A binder for this site on lipoyl synthase from Pseudomonadota must grip a surface made mostly of loops, where exposed leucines and prolines lie beside charged side chains and open backbone. The problem is to cover the nonpolar groups without stranding the polar ones away from water.

Target sequence: MVADLLQKFKQMMPHIPTKSGLMLGLGETDEEVIEVMKRMREHDIDMLTLGQYLQPSRSHLPVQRFVHPDTFAWFAEEGYKMGFKNVASGPLVRSSYHADEQAKLVKAELMSS

Starting antibody Fv: VH: QVQLQESGPGLVKPSETLSLTCTVSGFLDPDNLYHWVRQAPGKGLEWLGVIDVDGGPYYNTPFTSRLTISVDTSKNQFSLKLSSVTAADTAVYYCARSEDEAFDHWGQGTLVTVSS VL: EIVLTQSPDFQSVTPKEKVTITCRASQSVGSLLHWYQQKPDQSPKLLIKHASTLQSGIPSRFSGSGSGTDFTLTINSLEAEDAATYYCQQTASLPVTFGQGTKLEIK

Co-folded model of the target and the binder:
Amino acid sequence: MVADLLQKFKQMMPHIPTKSGLMLGLGETDEEVIEVMKRMREHDIDMLTLGQYLQPSRSHLPVQRFVHPDTFAWFAEEGYKMGFKNVASGPLVRSSYHADEQAKLVKAELMSS
Amino acid sequence: QVQLQESGPGLVKPSETLSLTCTVSGFLDPDNLYHWVRQAPGKGLEWLGVIDVDGGPYYNTPFTSRLTISVDTSKNQFSLKLSSVTAADTAVYYCARSEDEAFDHWGQGTLVTVSS
Amino acid sequence: EIVLTQSPDFQSVTPKEKVTITCRASQSVGSLLHWYQQKPDQSPKLLIKHASTLQSGIPSRFSGSGSGTDFTLTINSLEAEDAATYYCQQTASLPVTFGQGTKLEIK
């Protein structure tokens, strides 16, 4: 159910570090994803991952949709417009983005400040 | 460095179940995904499916009725079972890990022959 | 399902020459296209991820370019050890798909 994913993110927002991720396909709308991304930027989150939810077990919520490749691409475009420094968006994306690539981006930002 | 190793029987009889295990050095990282890919002799690569350690599997369409991918985090293993095999299932089977979408680590591959 | 079509299927090439392999997707994959090298009796090896990012340990003679539907793998000065089959792969949509492969041989 959409509320569970969005509620988990809302619980994390006060304590979120510089990166955060969302698993999509739990019934959320594209507009709801955009709204959550804006809220993440309000809390100075610079690195975003958007991945496809795959049901862990029968006791978990079913997959409500498989997000289209063009939609993942559009979320990445919108994320960069909002000021995210790195956006990984696609069905195989997890919070498993490569730490050294993101660390290089953060280091470059600090050096330019 | 992460290493993946396939293991299982190299010969399977038609109509039986092909069963393979991939052992991952270290641990199954919940931030990564784990895949099975096969390659029939002289042919290209065919993606079979994926498993998320903390999530569930996703299977390529032709295999949804015959394929099971599962994980055992206590043994750092993920497994493939393919039921009702025929000669068309003869192939080299690879396990692989994806990090940042790309399959950055592959097992050495194991040939499975389906024959009477 | 996104179909990847490589060209050519096969090419016999003189050492030191430039080789270009193309991969065309049936619909846009953005930059989520990856290139693998597979030598005889070996596992595939990741060369390039995300269309153009060369992997650590891969010689600089390899490069990738493209976005959307049209992608190119280039080997600027072919070496004998580059004789292999090359595959493109997309991860923009499930199921994951590979191109049919391009076999390079050395004259």

All structures and changes in binding described here are computed predictions, not measurements. Residues are numbered sequentially along each chain, not by an antibody convention.

At the start, heavy L33, H35 and E101 and light T91 and L94 surround target L92. Heavy D52 forms a salt bridge with target R94, and heavy Y58 lies against target L54 and F66. Each candidate is made from the best design so far, called the parent, and compared with it.

The first candidate is heavy D54S + heavy G56V + light L94V. In CDR-H2, heavy D54 grazes target P56 and heavy G56 shares a backbone hydrogen bond with target L54; in CDR-L3, light L94 rests on target P91 and L92. The candidate ranks far lower, with no reliable binding geometry. Valine may restrict a backbone that needs glycine, but the substitutions cannot be separated.

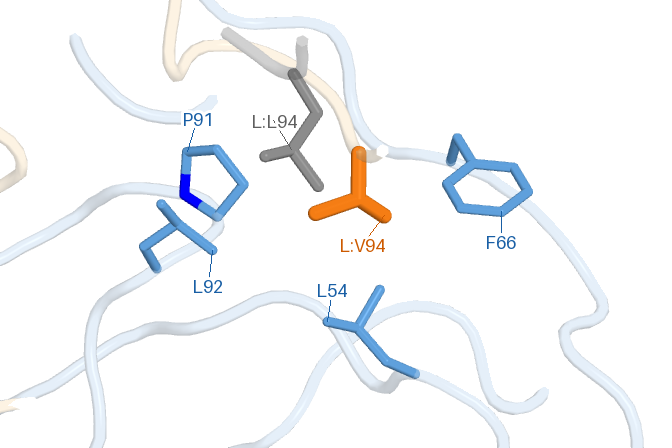
Light L94V near target L54, F66, P91 and L92, with the old side chain gray, the new one orange and target residues blue. The close-ups each come from a single predicted structure, whose polar contacts are dashed; a bond that most other predictions lack is treated as absent in the text.

Next comes heavy P57K + light A92Y + light L94F. Heavy P57 has no lasting contact, light A92 skims target P69 and P91, and light L94 covers target P91 and L92. This combination ranks higher and becomes the parent. Heavy K57 hydrogen-bonds to the backbone of target P56, light Y92 lies on target P69 and hydrogen-bonds to target D70, and light F94 extends to target L54. Together these probably outweigh the packing that heavy H35 and light T91 lose at target L92.

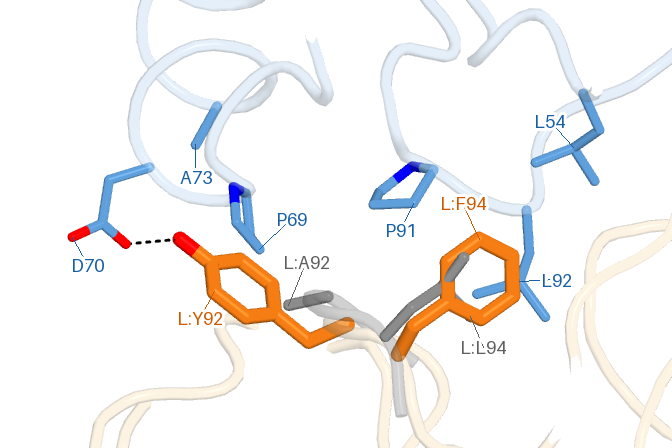
Light L94F and A92Y beside target L54, P69, D70, P91 and L92.

In heavy G55K + heavy G56A + heavy D100E, both glycines lightly touch the target loop around Q55 and P56, while heavy D100 in CDR-H3 has no stable partner. The result ranks far lower and cannot be placed with confidence. The glycine pair may have little tolerance for side chains.

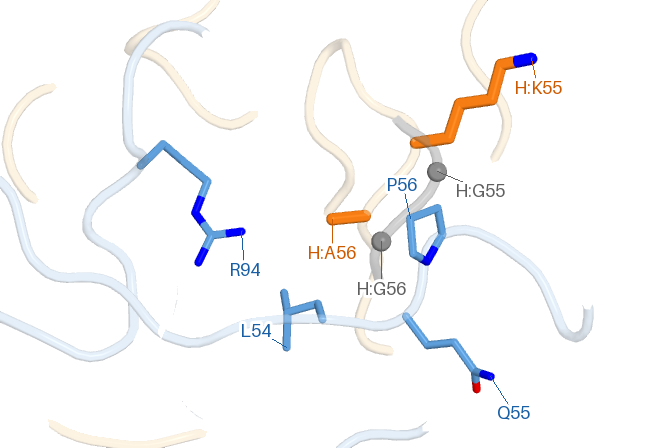
Heavy G56A and G55K near target L54, Q55, P56 and R94.

Heavy G56L + light F94V replaces one of those glycines and the ring covering target L54, P91 and L92. It ranks far below the parent, without a dependable pose. Crowding by leucine and the short reach of valine are both plausible causes.

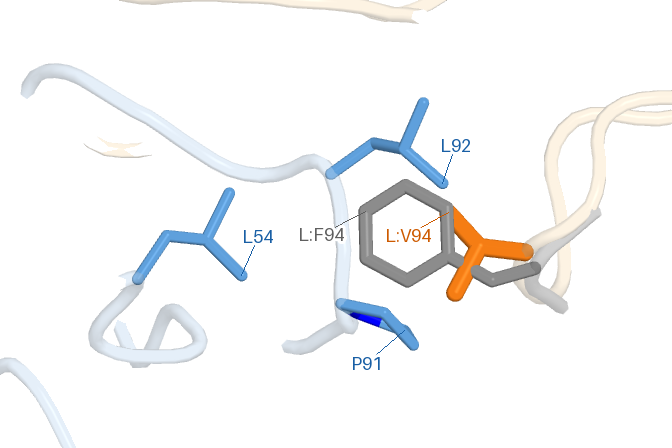
Light F94V, laid onto the parent's pose, with target L54, P91 and L92.

Heavy P30L + heavy D52Q + light Y92Q alters a CDR-H1 proline grazing target R94, the aspartate paired with that arginine, and the tyrosine at target P69 and D70. This candidate ranks much lower, and its placement is uncertain. Neutral glutamine cannot preserve the salt bridge, though the other substitutions may contribute.

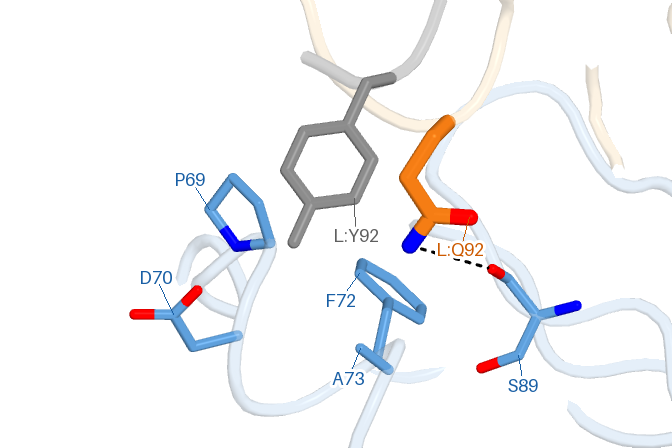
Light Y92Q near target P69, D70, F72 and A73.

Light Y92F removes only the hydroxyl from the residue that lies on target P69 and hydrogen-bonds to target D70. It ranks far lower, with no convincing complex. The hydroxyl appears valuable on an aromatic ring here, although a lost bond may not explain so large a fall.

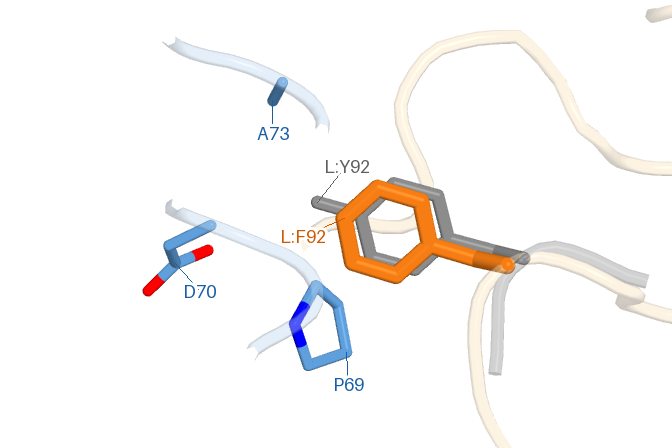
Light Y92F beside target P69, D70 and A73.

Heavy G56F puts a ring where glycine brushes target L54, Q55 and P56. The candidate ranks far lower and finds no settled orientation. This lone substitution shows that a residue can matter while making little contact. Glycine probably permits a close approach, or backbone angles that other residues resist.

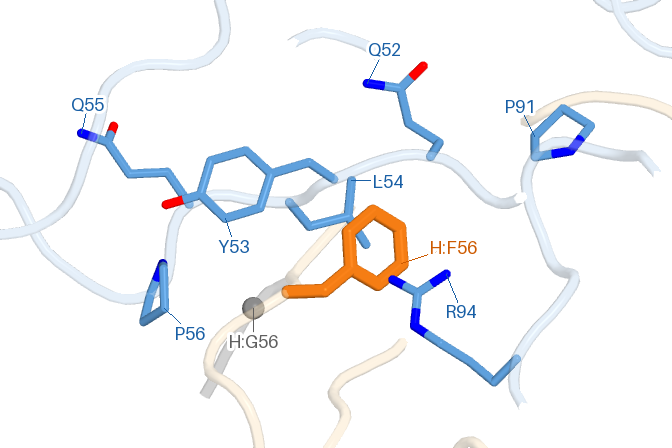
Heavy G56F, overlaid on the parent's pose, among target Y53, L54, Q55 and P56.

Heavy D31N + heavy G56L changes the same glycine and a CDR-H1 aspartate that touches and hydrogen-bonds to target S95. The pair ranks far lower, with no trustworthy geometry. Losing glycine could suffice, so little can be inferred about the asparagine.

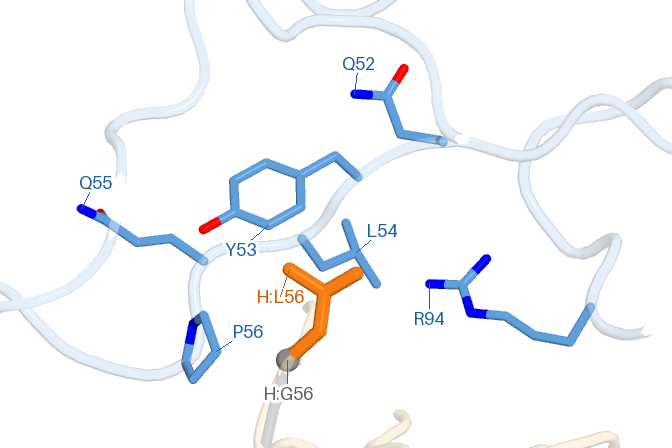
Heavy G56L, set into the parent's pose, near target L54, Q55, P56 and R94.

Light Y92V + light V96L exchanges the tyrosine at target P69 and D70 and a valine against target L92. It ranks about level with the parent, which is retained. Light V92 still meets target P69 but lacks the hydrogen bond, while light L96 and now light T91 pack against target L92. That bond is therefore dispensable in this combination, perhaps because packing elsewhere compensates.

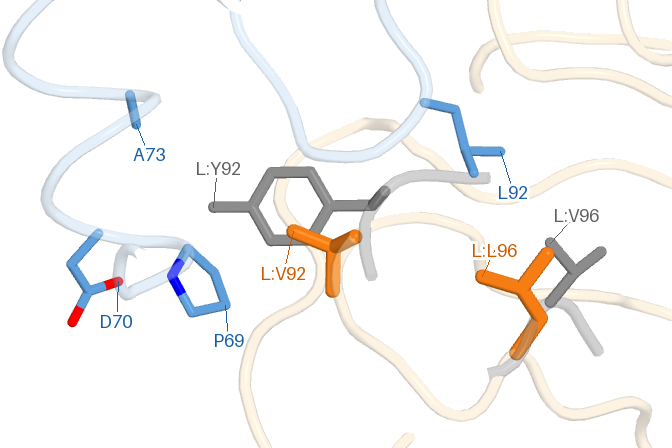
Light Y92V and V96L with target P69, D70, A73 and L92.

Heavy D54P changes a CDR-H2 residue at the fringe of target P56. The candidate ranks higher, and the proline is carried forward. Contact remains marginal and does not explain the gain. Proline may hold the loop in a useful shape, or removing the charge may help.

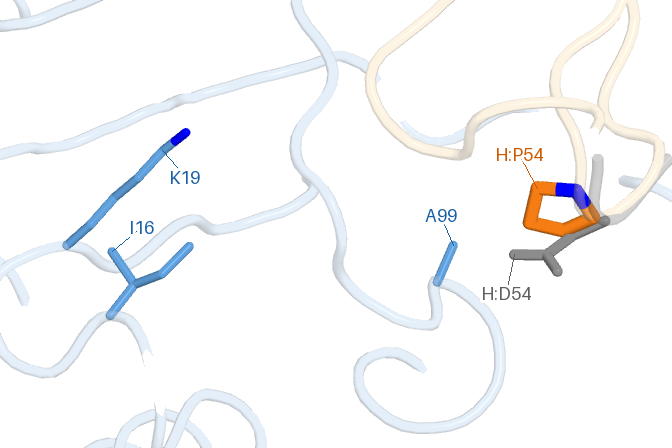
Heavy D54P, drawn with target I16, K19 and A99.

Light Y92F + light F94Y moves a hydroxyl between rings. In this parent, light Y92 hydrogen-bonds to both the side chain and backbone of target D70, and light F94 covers target L54, P91 and L92. The swap ranks lower. Light Y94 adds a hydrogen bond to the backbone of target P91, and heavy E101 and light T91 close on target L92, but light F92 keeps only its packing against target P69. The gains apparently fail to repay the loss at target D70.

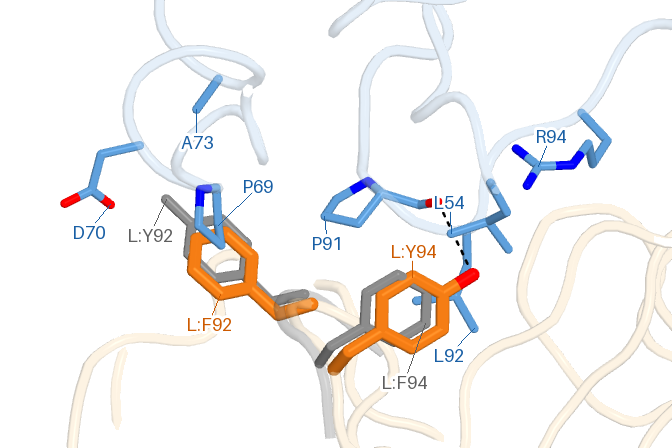
Light F94Y and Y92F near target L54, P69, D70, P91 and L92.

Heavy G56Y introduces tyrosine at the glycine bordering target L54, Q55 and P56. It ranks far lower, and no clear pose emerges. A polar ring fares as phenylalanine does, suggesting a problem of space or backbone shape.

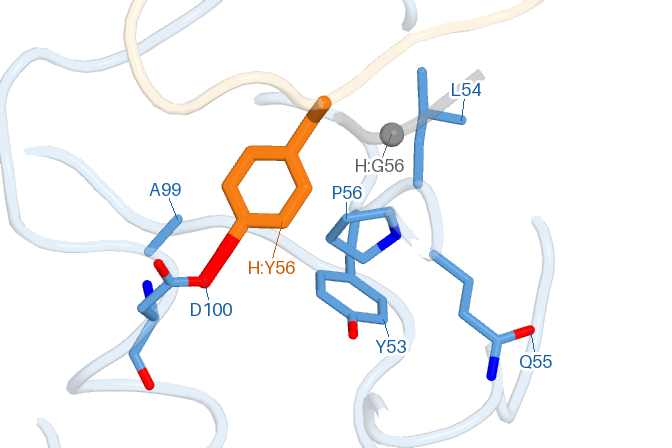
Heavy G56Y beside target Y53, L54, Q55 and P56.

The next candidate is heavy L33N + heavy Y58L + light Y92F. Heavy L33 lies against target L92 and R94, heavy Y58 against target L54 and F66, and light Y92 against target P69 and D70. It ranks much lower. Heavy N33 hydrogen-bonds to target R94 and the backbone of target L92, heavy L58 keeps its partners, and other residues gather around target L92. However, the bonds to target D70 disappear and light F94 leaves target L54. New polar contacts, which must displace water, may not cover these losses.

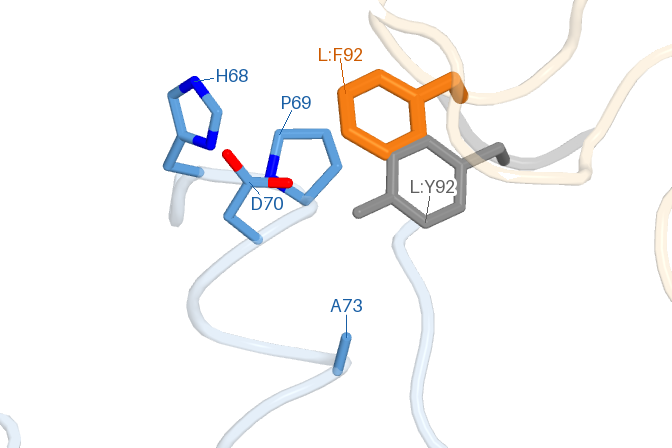
Light Y92F with target H68, P69, D70 and A73.

Heavy P54A + light Y92F + light S93G replaces the proline near target P56, the tyrosine bonded to target D70, and a serine resting on target P69. This set ranks far below the parent. Heavy A54 remains peripheral, light F92 loses the hydrogen bonds, and light G93 only skims target P69 and P91. Greater loop flexibility may compound the lost contacts.

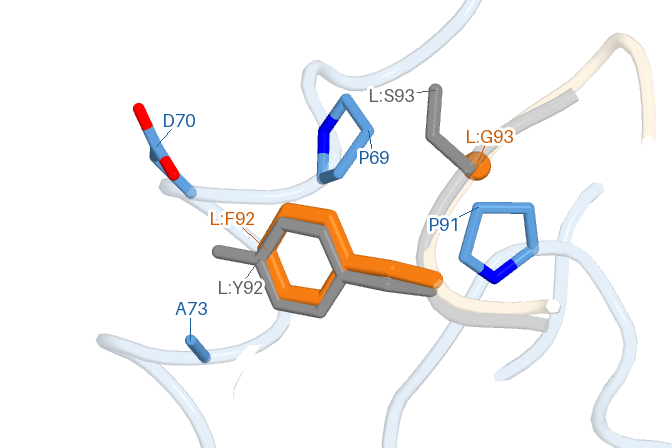
Light Y92F and S93G near target P69, D70, A73 and P91.

In heavy Y58F + light T91I, the original tyrosine covers target L54 and F66, and the threonine just reaches target L92. The candidate ranks far lower. Yet heavy F58 keeps its partners, light I91 packs against target L92, and light Y92 gains a hydrogen bond to the backbone of target P69. These contacts do not account for the fall.

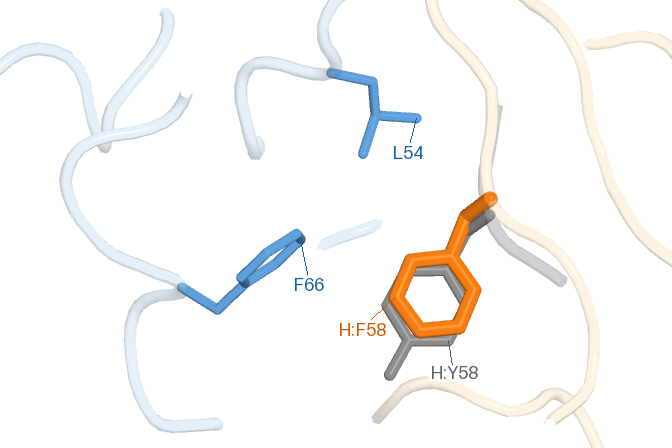
Heavy Y58F beside target L54 and F66.

Heavy E101Q + light L32G changes a CDR-H3 glutamate that now only grazes target L92 and V93, and a CDR-L1 leucine without persistent contact. The pair ranks higher and becomes the parent. Heavy Q101 settles against target L92, while light G32 remains uninvolved. A neutral amide is probably easier to bury beside leucine than a carboxylate, although an indirect effect of the glycine is also possible.

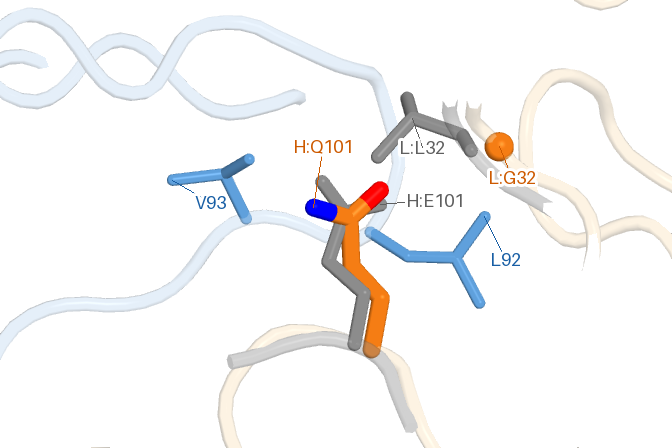
Heavy E101Q and light L32G with target L92 and V93.

Heavy G56F + heavy D104G alters the glycine beside target L54, Q55 and P56 and a CDR-H3 aspartate with no regular target partner. It ranks far lower, without a reliable placement. The phenylalanine could explain this, since it behaves similarly alone.

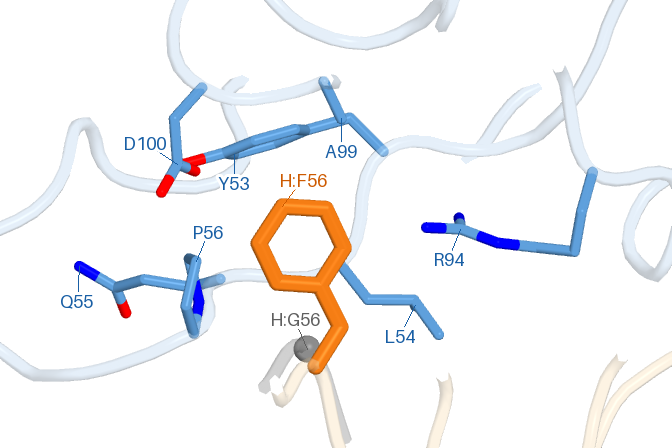
Heavy G56F near target Y53, L54, Q55, P56 and R94.

Heavy G55M adds a long side chain where glycine skirts target Q55 and P56. The candidate ranks much lower. Methionine makes the same faint contacts, so the cause may lie in the conformation of CDR-H2.

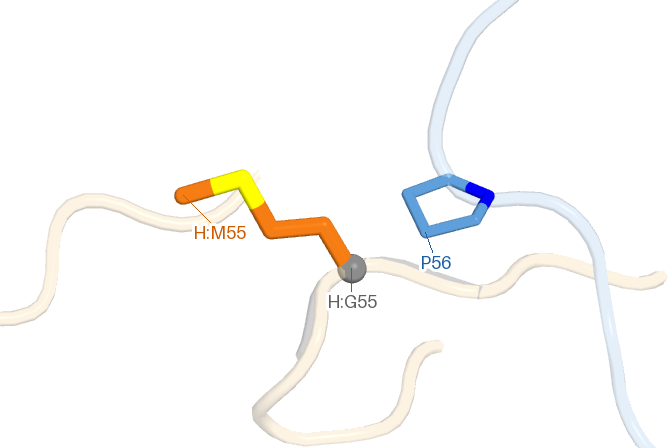
Heavy G55M beside target P56.

The best design carries heavy D54P + heavy P57K + heavy E101Q + light L32G + light A92Y + light L94F. It ranks far higher than the start, and its interface is predicted with confidence.

Final sequence: VH: QVQLQESGPGLVKPSETLSLTCTVSGFLDPDNLYHWVRQAPGKGLEWLGVIDVPGGKYYNTPFTSRLTISVDTSKNQFSLKLSSVTAADTAVYYCARSEDQAFDHWGQGTLVTVSS VL: EIVLTQSPDFQSVTPKEKVTITCRASQSVGSGLHWYQQKPDQSPKLLIKHASTLQSGIPSRFSGSGSGTDFTLTINSLEAEDAATYYCQQTYSFPVTFGQGTKLEIK

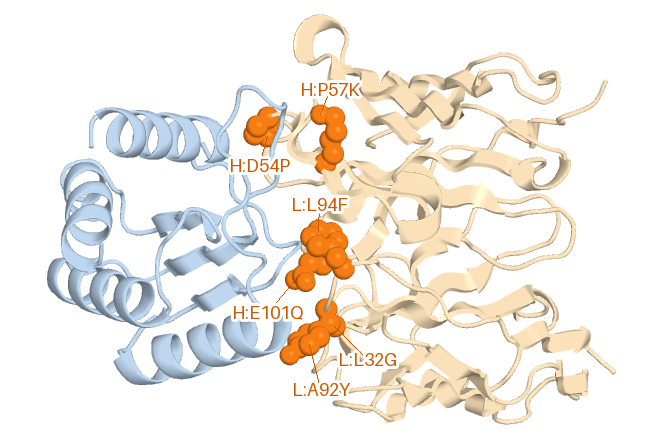
The final complex, with the target pale blue, the binder pale orange and side chains that differ from the start as orange spheres.

The predictions favor nonpolar cover for target L54, F66, P91 and L92, supplied by heavy L33, heavy Y58 and light F94, with neutral heavy Q101 alongside. Around this patch they favor matched polar partners: acidic heavy D52 for target R94, heavy D31 at target S95 and S96, and heavy K57 as a donor to the backbone of target P56. Light Y92 and S93 cover target P69, with the tyrosine also bonding to target D70. In CDR-H2, the predictions favor proline at heavy 54 followed by glycines at heavy 55 and 56. The clearest things to avoid are bulky replacements for those glycines and phenylalanine at light 92. Neutralizing heavy D52 or shrinking the nonpolar cover is also disfavored, although that evidence comes only from combined substitutions.